Biochemist: What is the target, and where does the binder sit? I have these sequences.

Target: MTAEVKAQSSSEILLQETGVLETGDASLSSSGILYDEYTFEGSAGIPIRINWSSEEFPANLILLDSGYSILAIIAANGELIQEAGDSAIQNLETRPTATGASAGFSLSQPGMYRVIIAAPDAASDGQYSLSVVTETAP

Starting binder, 77 residues: GDIVRFTFYTSDGGRKVVSLDLEDITNPDVREFLRRLREEGGNPELRFSPKESPVINYAFLLTIDFLYLRYEYLRRR

Backbone model:
């Protein structure tokens, strides 16, 4: 007998990662900030939730399109640092969570998108987690 | 020094000018990219939420780094 614990109605997982920012990872050339980059395929109009956290450093999130245009920069405490003004992201809301931060939004265009977990300064490193999910099943 | 000036536009219609001394950029490829951008009359338009000063500096440095990555991405296509 097989029981399906997830009967689901719920979200599709686009990314589920645990990672470590450490010496030897990519670093940003102007700041020396360590970062890790991930990609996912986005669908127009489908609500997305990104959750990220770290107990070791304040992890910031950067959302970009496939060509490295910044769509949003969100701090570890959920504060919006930057949002693009061109309507690529719709209905963006951000908030702190018990273990990190969360952002919900819809994309106006389908395609590949980039998610970057970045340190807040050049002295920060450590372990983090990241998930990107849809909030409705396609 | 060797100065590049950026004009940034905030989403509320405000404007900021930030100067960058290229001698402070350690990566020579990024430095040369910015020098070429200045010579070609490049004037990247960036949009910021109004935020406190340290946050703006972080966003500015990220923008420079990702403008370079975008330049490299487009050049290699």
């Amino acid at each position: 007998m097989t029981a399906e614990v997830k009967a689901q109605s719920s979200s599709e997982i686009l990314l589920q990662e645990t990672g470590v920012l450490e010496t030897g990872d990519a670093s940003l050339s102007s700041s020396g900030i360590l970062y890790d980059e991930y990609t996912f395929e986005g669908s127009a109009g489908i609500p997305i939730r990104i959750n990220w956290s770290s107990e070791e450093f304040p992890a910031n999130l950067i959302l970009l399109d496939s060509g490295y245009s910044i769509l949003a920069i969100i701090a570890a405490n959920g504060e919006l640092i930057q949002e693009a003004g061109d309507s690529a992201i719709q209905n963006l809301e951000t908030r702190p969570t018990a273990t990190g931060a969360s952002a919900g939004f819809s994309l106006s265009q389908p395609g590949m998108y980039r998610v970057i977990i970045a340190a807040p300064d050049a002295a920060s490193d450590g372990q983090y987690s990241l998930s990107v999910v849809t909030e409705t099943a396609p | 020094g060797d100065i590049v000036r950026f004009t940034f536009y905030t989403s509320d219609g405000g404007r900021k000018v930030v100067s960058l001394d290229l001698e402070d950029i350690t990566n020579p490829d990024v430095r040369e990219f910015l020098r070429r951008l200045r010579e070609e009359g490049g004037n990247p338009e960036l949009r910021f939420s109004p935020k406190e000063s340290p946050v703006i500096n972080y966003a500015f440095l990220l923008t420079i780094d990702f403008l370079y990555l975008r330049y490299e991405y487009l050049r290699r296509r």

Structural biologist: The target comes from a peptidase C-terminal archaeal/bacterial domain-containing protein of Oscillatoria sp. FACHB-1407. The minibinder lays its second helix across several target strands and their flanking loops. Every structure and binding outcome here comes from computation rather than experiment.

Biochemist: The binder's loop residue Arg47 makes a backbone hydrogen bond to target Gln82, and Leu61 in helix 2 grazes target Ser30 and Ser31. Judge Arg47Tyr + Leu61Phe: does binding drop?

Structural biologist: No, it is predicted to hold steady, so the start remains the running best. Both new rings only skim those same partners, apparently adding little.

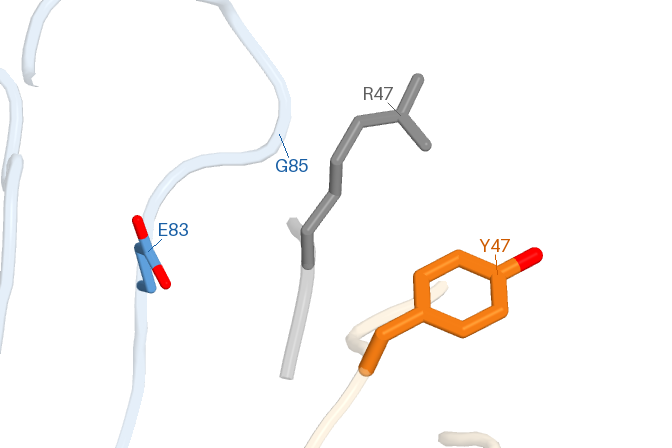
Arg47Tyr near target Glu83 and Gly85, with the old side chain gray, the new one orange and target residues blue. Each close-up shows one of several predicted models, with close polar atoms joined by dashes; the text goes by what most predictions agree on, which may be fewer bonds.

Biochemist: Loop residue Lys51 rests on target Leu80 and Ile81, while Arg70 in helix 2 hydrogen-bonds to target Ser69 and the Gly67 backbone. Would Lys51Leu + Arg70Trp bind weaker or stronger?

Structural biologist: Weaker, the prediction says. No reliable pose emerges, so contacts cannot explain why.

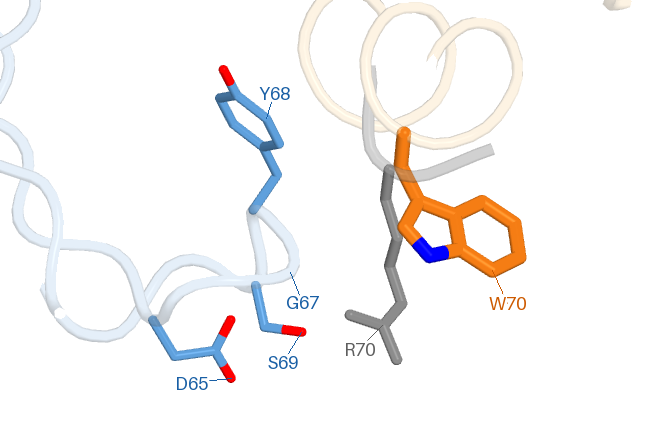
Arg70Trp near target Asp65, Gly67, Tyr68 and Ser69.

Biochemist: Loop residue Phe48 lies against target Gln82. Would ordering Phe48Ile give me a better binder?

Structural biologist: No, an equivalent one is expected, and it is not kept. The ring may be dispensable, though the pose is uncertain.

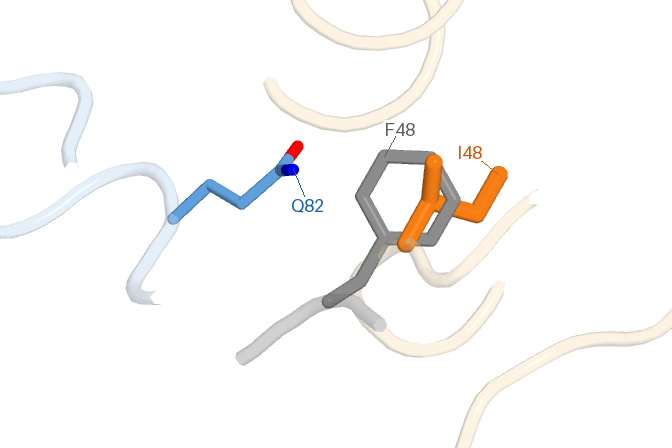
Phe48Ile beside target Gln82.

Biochemist: In helix 2, Leu61 makes little contact, Asp65 touches target Leu28 and hydrogen-bonds to Ser30, and Tyr73 covers target Ser66, Gly67 and Tyr68. Would Leu61Ala + Asp65Glu + Tyr73Arg disrupt binding?

Structural biologist: Yes, predicted binding suffers. Without a dependable pose, I cannot single out a cause.

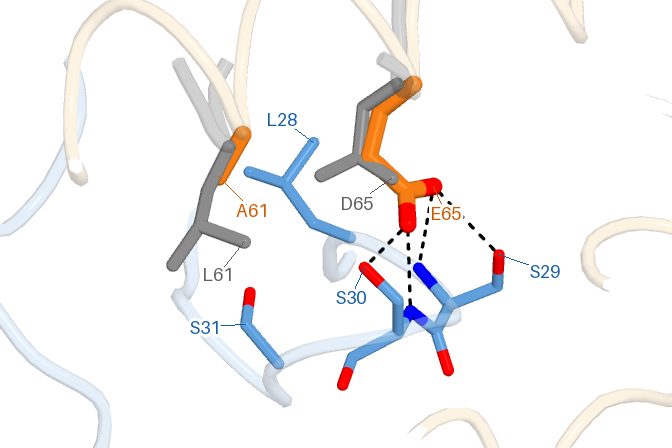
Asp65Glu and Leu61Ala near target Leu28, Ser29, Ser30 and Ser31.

Biochemist: Thr63 in helix 2 just reaches target Ile70 and Gln82. I'm deciding whether to order Thr63Asn. Does it bind better or worse?

Structural biologist: Better by prediction, and it becomes the running best. Asn63 hydrogen-bonds to target Gln82, probably because its amide reaches farther than threonine's hydroxyl.

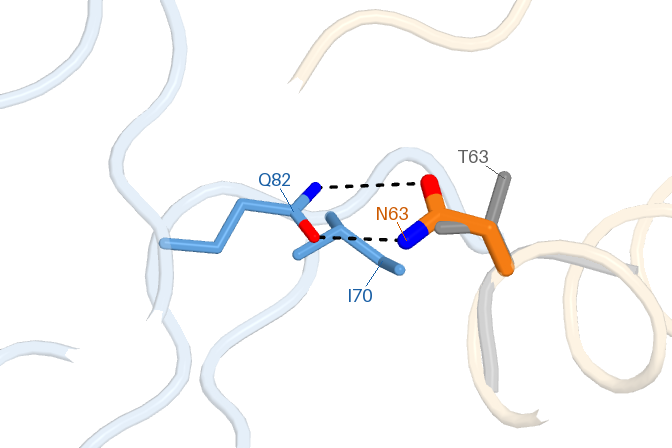
Thr63Asn beside target Ile70 and Gln82.

Biochemist: Along helix 2, Val55 touches target Ile81, Leu69 touches target Tyr68, and Tyr73 covers that tyrosine's loop. Tell me what Val55Ile + Leu69Met + Tyr73Phe does to affinity.

Structural biologist: Computed affinity stays about level, so none is kept. Each replacement retains the same partners, as seems reasonable for such conservative swaps.

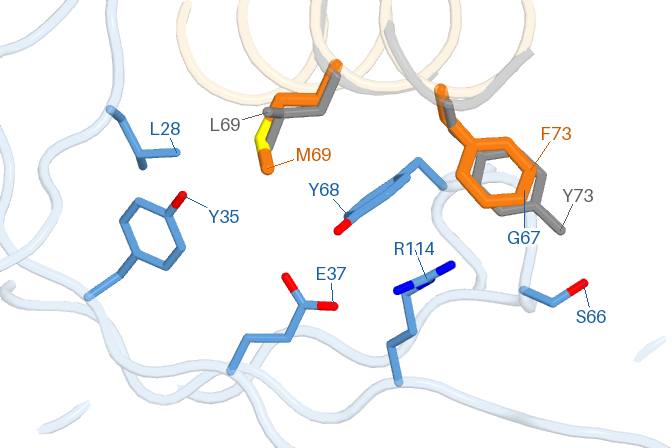
Tyr73Phe and Leu69Met with target residues including Ser66, Gly67 and Tyr68.

Biochemist: In the binder's loops, Ile25 brushes target Ser30 and Phe48 meets target Gln82. Does binding drop with Ile25Tyr + Phe48Lys?

Structural biologist: Yes, modelled binding drops. Neither new residue holds a steady contact, and target Ser29 trades binder Asn27 for a hydrogen bond with binder Arg38. The lost loop packing may outweigh that gain.

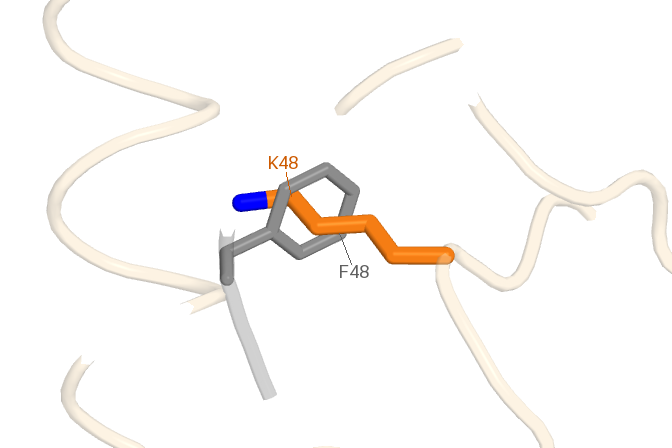
Phe48Lys, with the old binder laid onto the new pose and no target residue close enough to draw.

Biochemist: Leu62 in helix 2 sits on target Ile62 and Ile73, and binder Tyr73 on the target's Tyr68 loop. Would Leu62Asn + Tyr73Arg bind weaker than the running best, or stronger?

Structural biologist: Far weaker in the prediction, with no trustworthy pose. Burying a polar amide against two isoleucines is plausibly costly, but losing the aromatic ring could also matter.

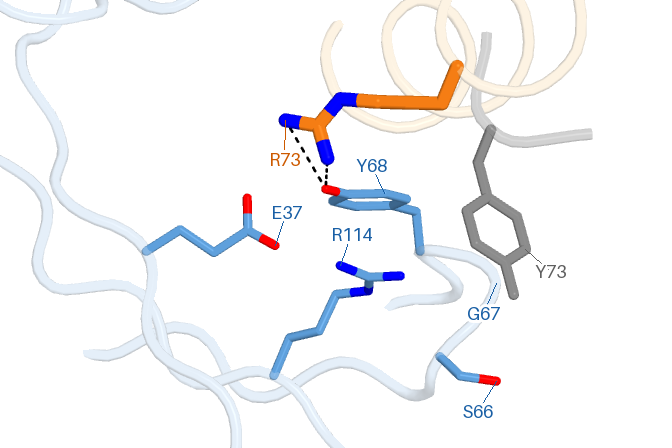
Tyr73Arg near target Glu37, Ser66, Gly67, Tyr68 and Arg114.

Biochemist: Asn63 hydrogen-bonds to target Gln82, and Arg70 currently leans on target Gly67. Would Asn63Ile + Arg70Gln give me a better binder?

Structural biologist: No, a much worse one is predicted, and its placement is unresolved. Isoleucine's side chain cannot hydrogen-bond, and glutamine is shorter than arginine and uncharged; either might contribute.

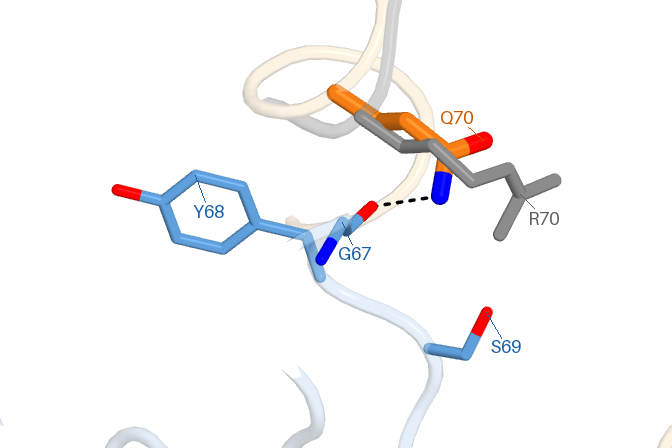
Arg70Gln near target Gly67, Tyr68 and Ser69.

Biochemist: Loop residue Glu52 lies near target Glu79, another negative charge, and Val55 contacts target Ile81. Would Glu52Ser + Val55Tyr disrupt binding?

Structural biologist: No, it enhances predicted binding, and both mutations carry forward. Ser52 makes only glancing contact, while Tyr55 spreads over target Ala75, Glu79 and Ile81. Less repulsion, broader packing or both could explain it.

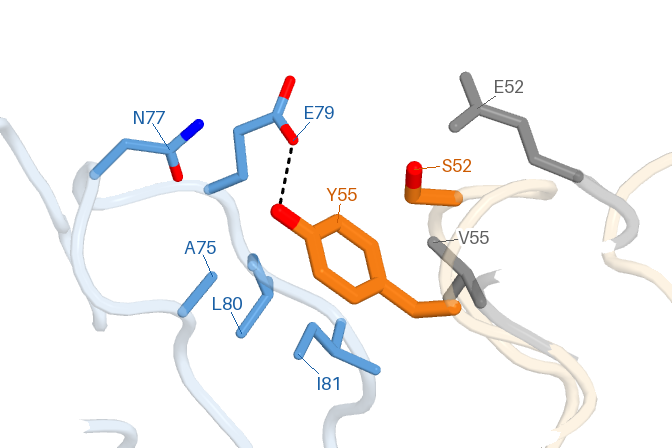
Val55Tyr and Glu52Ser near target Ala75, Asn77, Glu79, Leu80 and Ile81.

Biochemist: Tyr55 covers that patch, Leu62 touches target Leu28, Ile62 and Ile73, and Leu69 meets target Tyr68. If I order Tyr55Trp + Leu62Val + Leu69His, is binding better or worse?

Structural biologist: Better, as modelled, making this the running best. Trp55 contacts target Ala75, Ile81 and Pro120 and hydrogen-bonds to Glu79. Val62 retains both isoleucines, and His69 adds a hydrogen bond to target Tyr35. The larger indole may fill its patch better, though all three mutations arrive together.

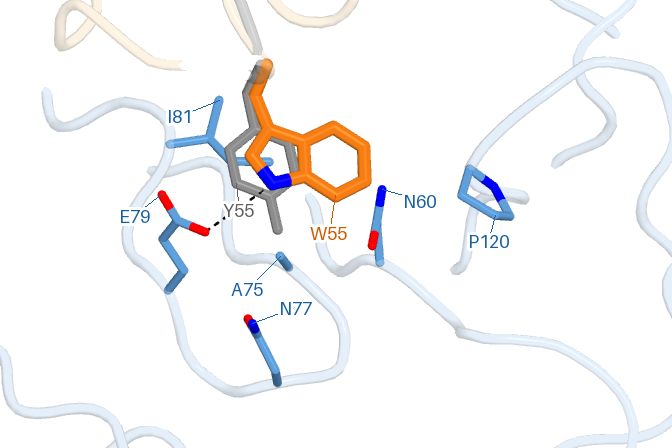
Tyr55Trp among target residues including Ala75, Glu79, Ile81 and Pro120.

Biochemist: Val30 in helix 1 touches target Ser29. Asp65 now hydrogen-bonds to that serine's backbone and touches target Leu28. What does Val30Tyr + Asp65Glu do to affinity?

Structural biologist: It raises computed affinity, and both are kept. Tyr30 covers target Ser29 and Ser30, Glu65 adds packing and another hydrogen bond to Ser29, and binder Leu20 meets target Ser30. Some binder loop contacts disappear, but the longer side chains seem to grip these serines better.

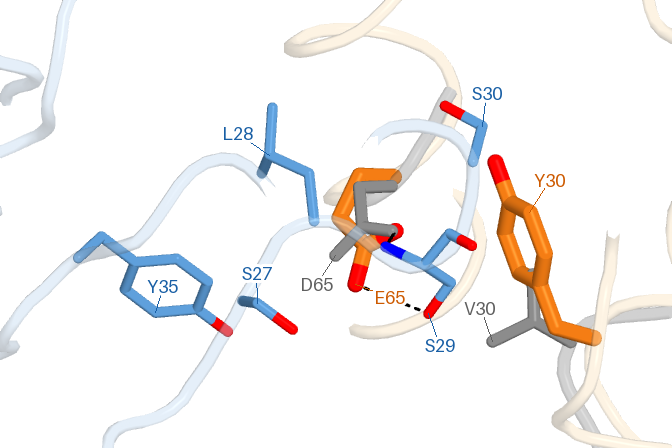
Asp65Glu and Val30Tyr near target Ser27, Leu28, Ser29, Ser30 and Tyr35.

Biochemist: Trp55 reaches target Pro120 and bonds to Glu79, while His69 now touches only target Tyr68. Judge Trp55Tyr + His69Arg: does binding drop?

Structural biologist: Yes, it is predicted to drop. Arg69 hydrogen-bonds to target Tyr35, but Tyr55 loses the Pro120 contact and the Glu79 bond, suggesting that tryptophan fits better.

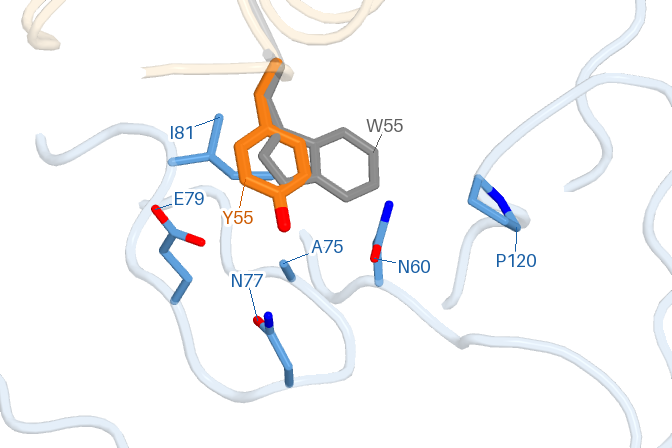
Trp55Tyr among target residues including Ala75, Glu79, Ile81 and Pro120.

Biochemist: Tyr30 lies on target Ser29 and Ser30, and Tyr73 on target Ser66 through Tyr68. Would Tyr30Ile + Tyr73Phe bind weaker or stronger?

Structural biologist: Weaker is the expectation. Ile30 scarcely reaches target Ser29, and binder Glu65 loses a hydrogen bond there. Phe73 keeps its contacts and appears in an earlier neutral variant, so position 30 is the likelier cause.

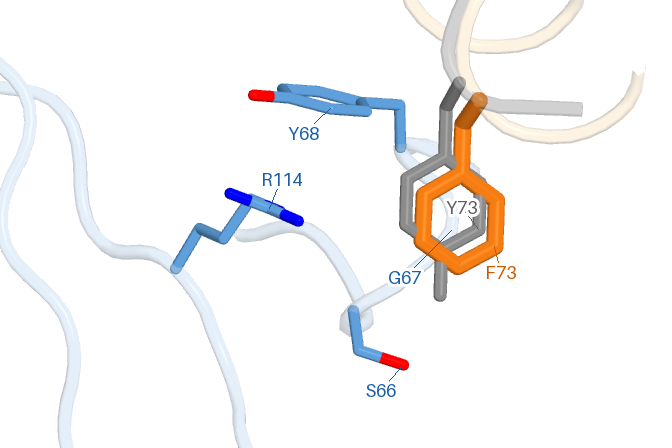
Tyr73Phe near target Ser66, Gly67, Tyr68 and Arg114.

Biochemist: Glu65 bonds to target Ser29, Arg70 bonds to target Gly67 and Ser69, and Tyr73 covers target Ser66 through Tyr68. Would ordering Glu65Ala + Arg70Asn + Tyr73Leu get me a better binder?

Structural biologist: No, a far worse one, by prediction. The pose shifts, and the new residues lose target Ser29, Ser69 and Ser66, respectively. Shortening all three probably loosens two target loops at once.

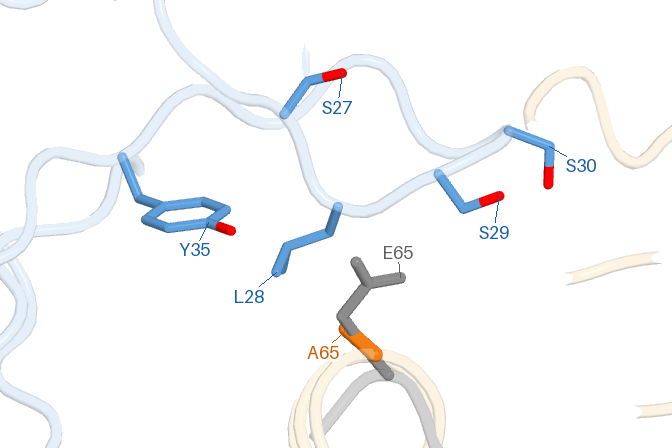
Glu65Ala near target Ser27, Leu28, Ser29, Ser30 and Tyr35.

Biochemist: Phe48 now just brushes target Gln82, while Glu65 holds target Leu28 and Ser29. Would Phe48Met + Glu65Ile disrupt binding?

Structural biologist: Yes, modelled binding weakens. Met48 stays marginal, Ile65 keeps only Leu28, and binder Leu20 and Tyr30 leave target Ser30. Losing glutamate's hydrogen bonds is the likely cost.

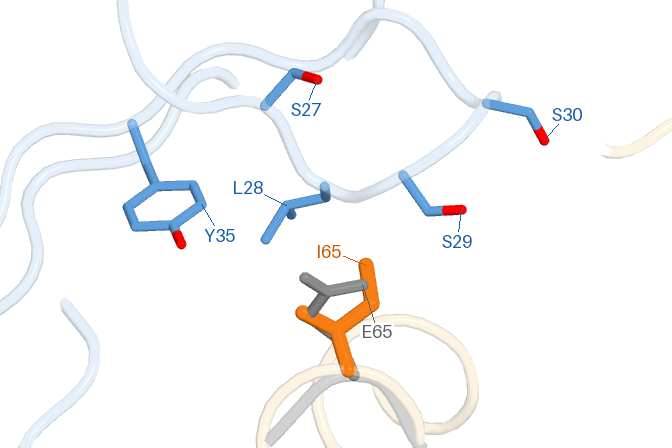
Glu65Ile near target Ser27, Leu28, Ser29, Ser30 and Tyr35.

Biochemist: Leu61 skims target Ser30 and Ser31, and Val62 rests on target Ile62 and Ile73. I'm considering Leu61Pro + Val62Ala. Better or worse?

Structural biologist: Much worse; predicted binding falls sharply. Ala62 hardly reaches the isoleucines, and binder Trp55 loses target Pro120. Pro61, which only grazes target Ser30, may also distort the helix because proline lacks a backbone amide hydrogen.

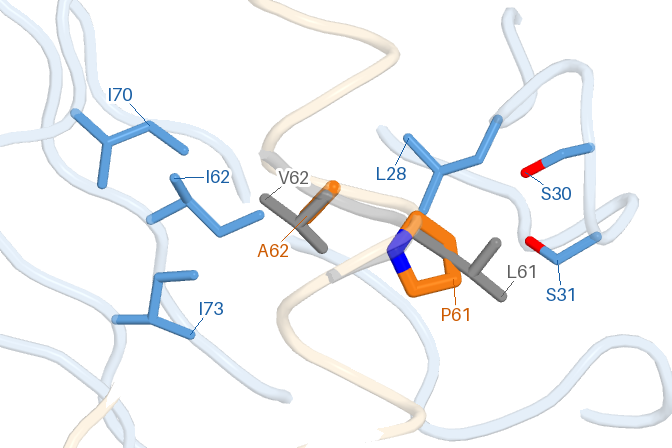
Val62Ala and Leu61Pro near target residues including Ser30, Ile62 and Ile73.

Biochemist: Arg70 hydrogen-bonds to target Ser69 and the Gly67 backbone. Tell me what Arg70Lys does to affinity.

Structural biologist: It leaves predicted affinity about unchanged and is not adopted. Lys70 keeps only the Ser69 bond, so another long, positive donor apparently suffices.

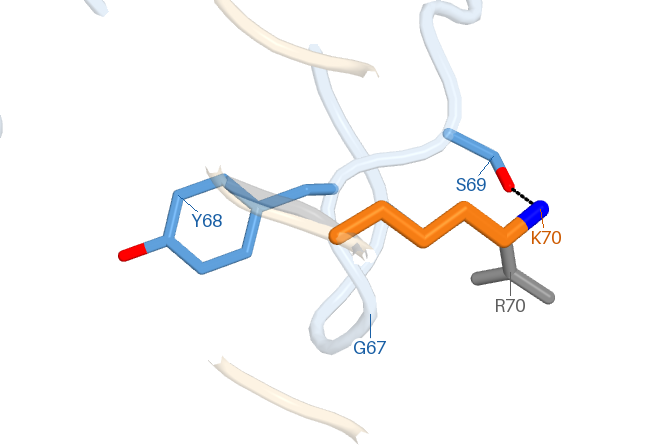
Arg70Lys near target Gly67, Tyr68 and Ser69.

Biochemist: Which design comes out best overall?

Structural biologist: The one carrying Val30Tyr + Glu52Ser + Val55Trp + Leu62Val + Thr63Asn + Asp65Glu + Leu69His. It is predicted to bind far better than the start, with a confidently modelled interface.

Its sequence: GDIVRFTFYTSDGGRKVVSLDLEDITNPDYREFLRRLREEGGNPELRFSPKSSPWINYAFLVNIEFLYHRYEYLRRR

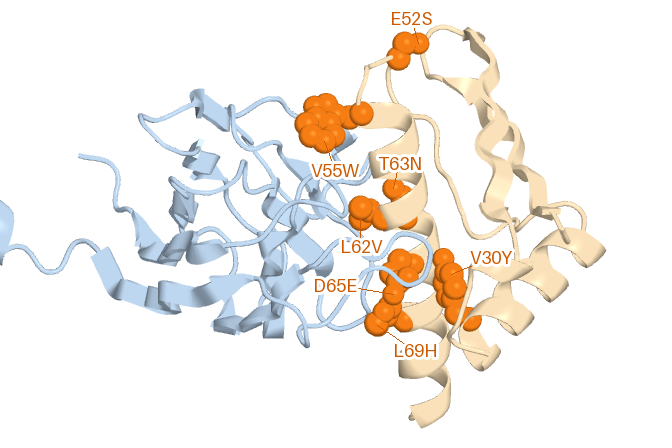
The whole final complex, with the target pale blue, the binder pale orange and side chains that differ from the start as orange spheres.

Biochemist: So what does this target want from a binder?

Structural biologist: The predictions favor a helix with a hydrophobic center and hydrogen bonds around it. Binder Val62 covers target Ile62 and Ile73. Binder Phe66 nestles among target Leu28, Tyr35, Leu64, Tyr68, Ile70 and Ile116, and binder Tyr58 bonds to target Asn60 and the Ala119 backbone, though no variant tests either aromatic.

Around that center, they favor tryptophan at 55, an amide at 63 for target Gln82, and glutamate at 65 with tyrosine at 30 for the target's serine loop. The target's Tyr68 loop appears to suit arginine or lysine at 70 and an aromatic ring at 73, with histidine at 69 alongside.

They suggest avoiding negative charge near target Glu79, proline within the helix, tiny or polar residues at 62, and nonpolar ones at 65. Most of these preferences are inferred from combined mutations; only Thr63Asn shows a predicted gain in isolation.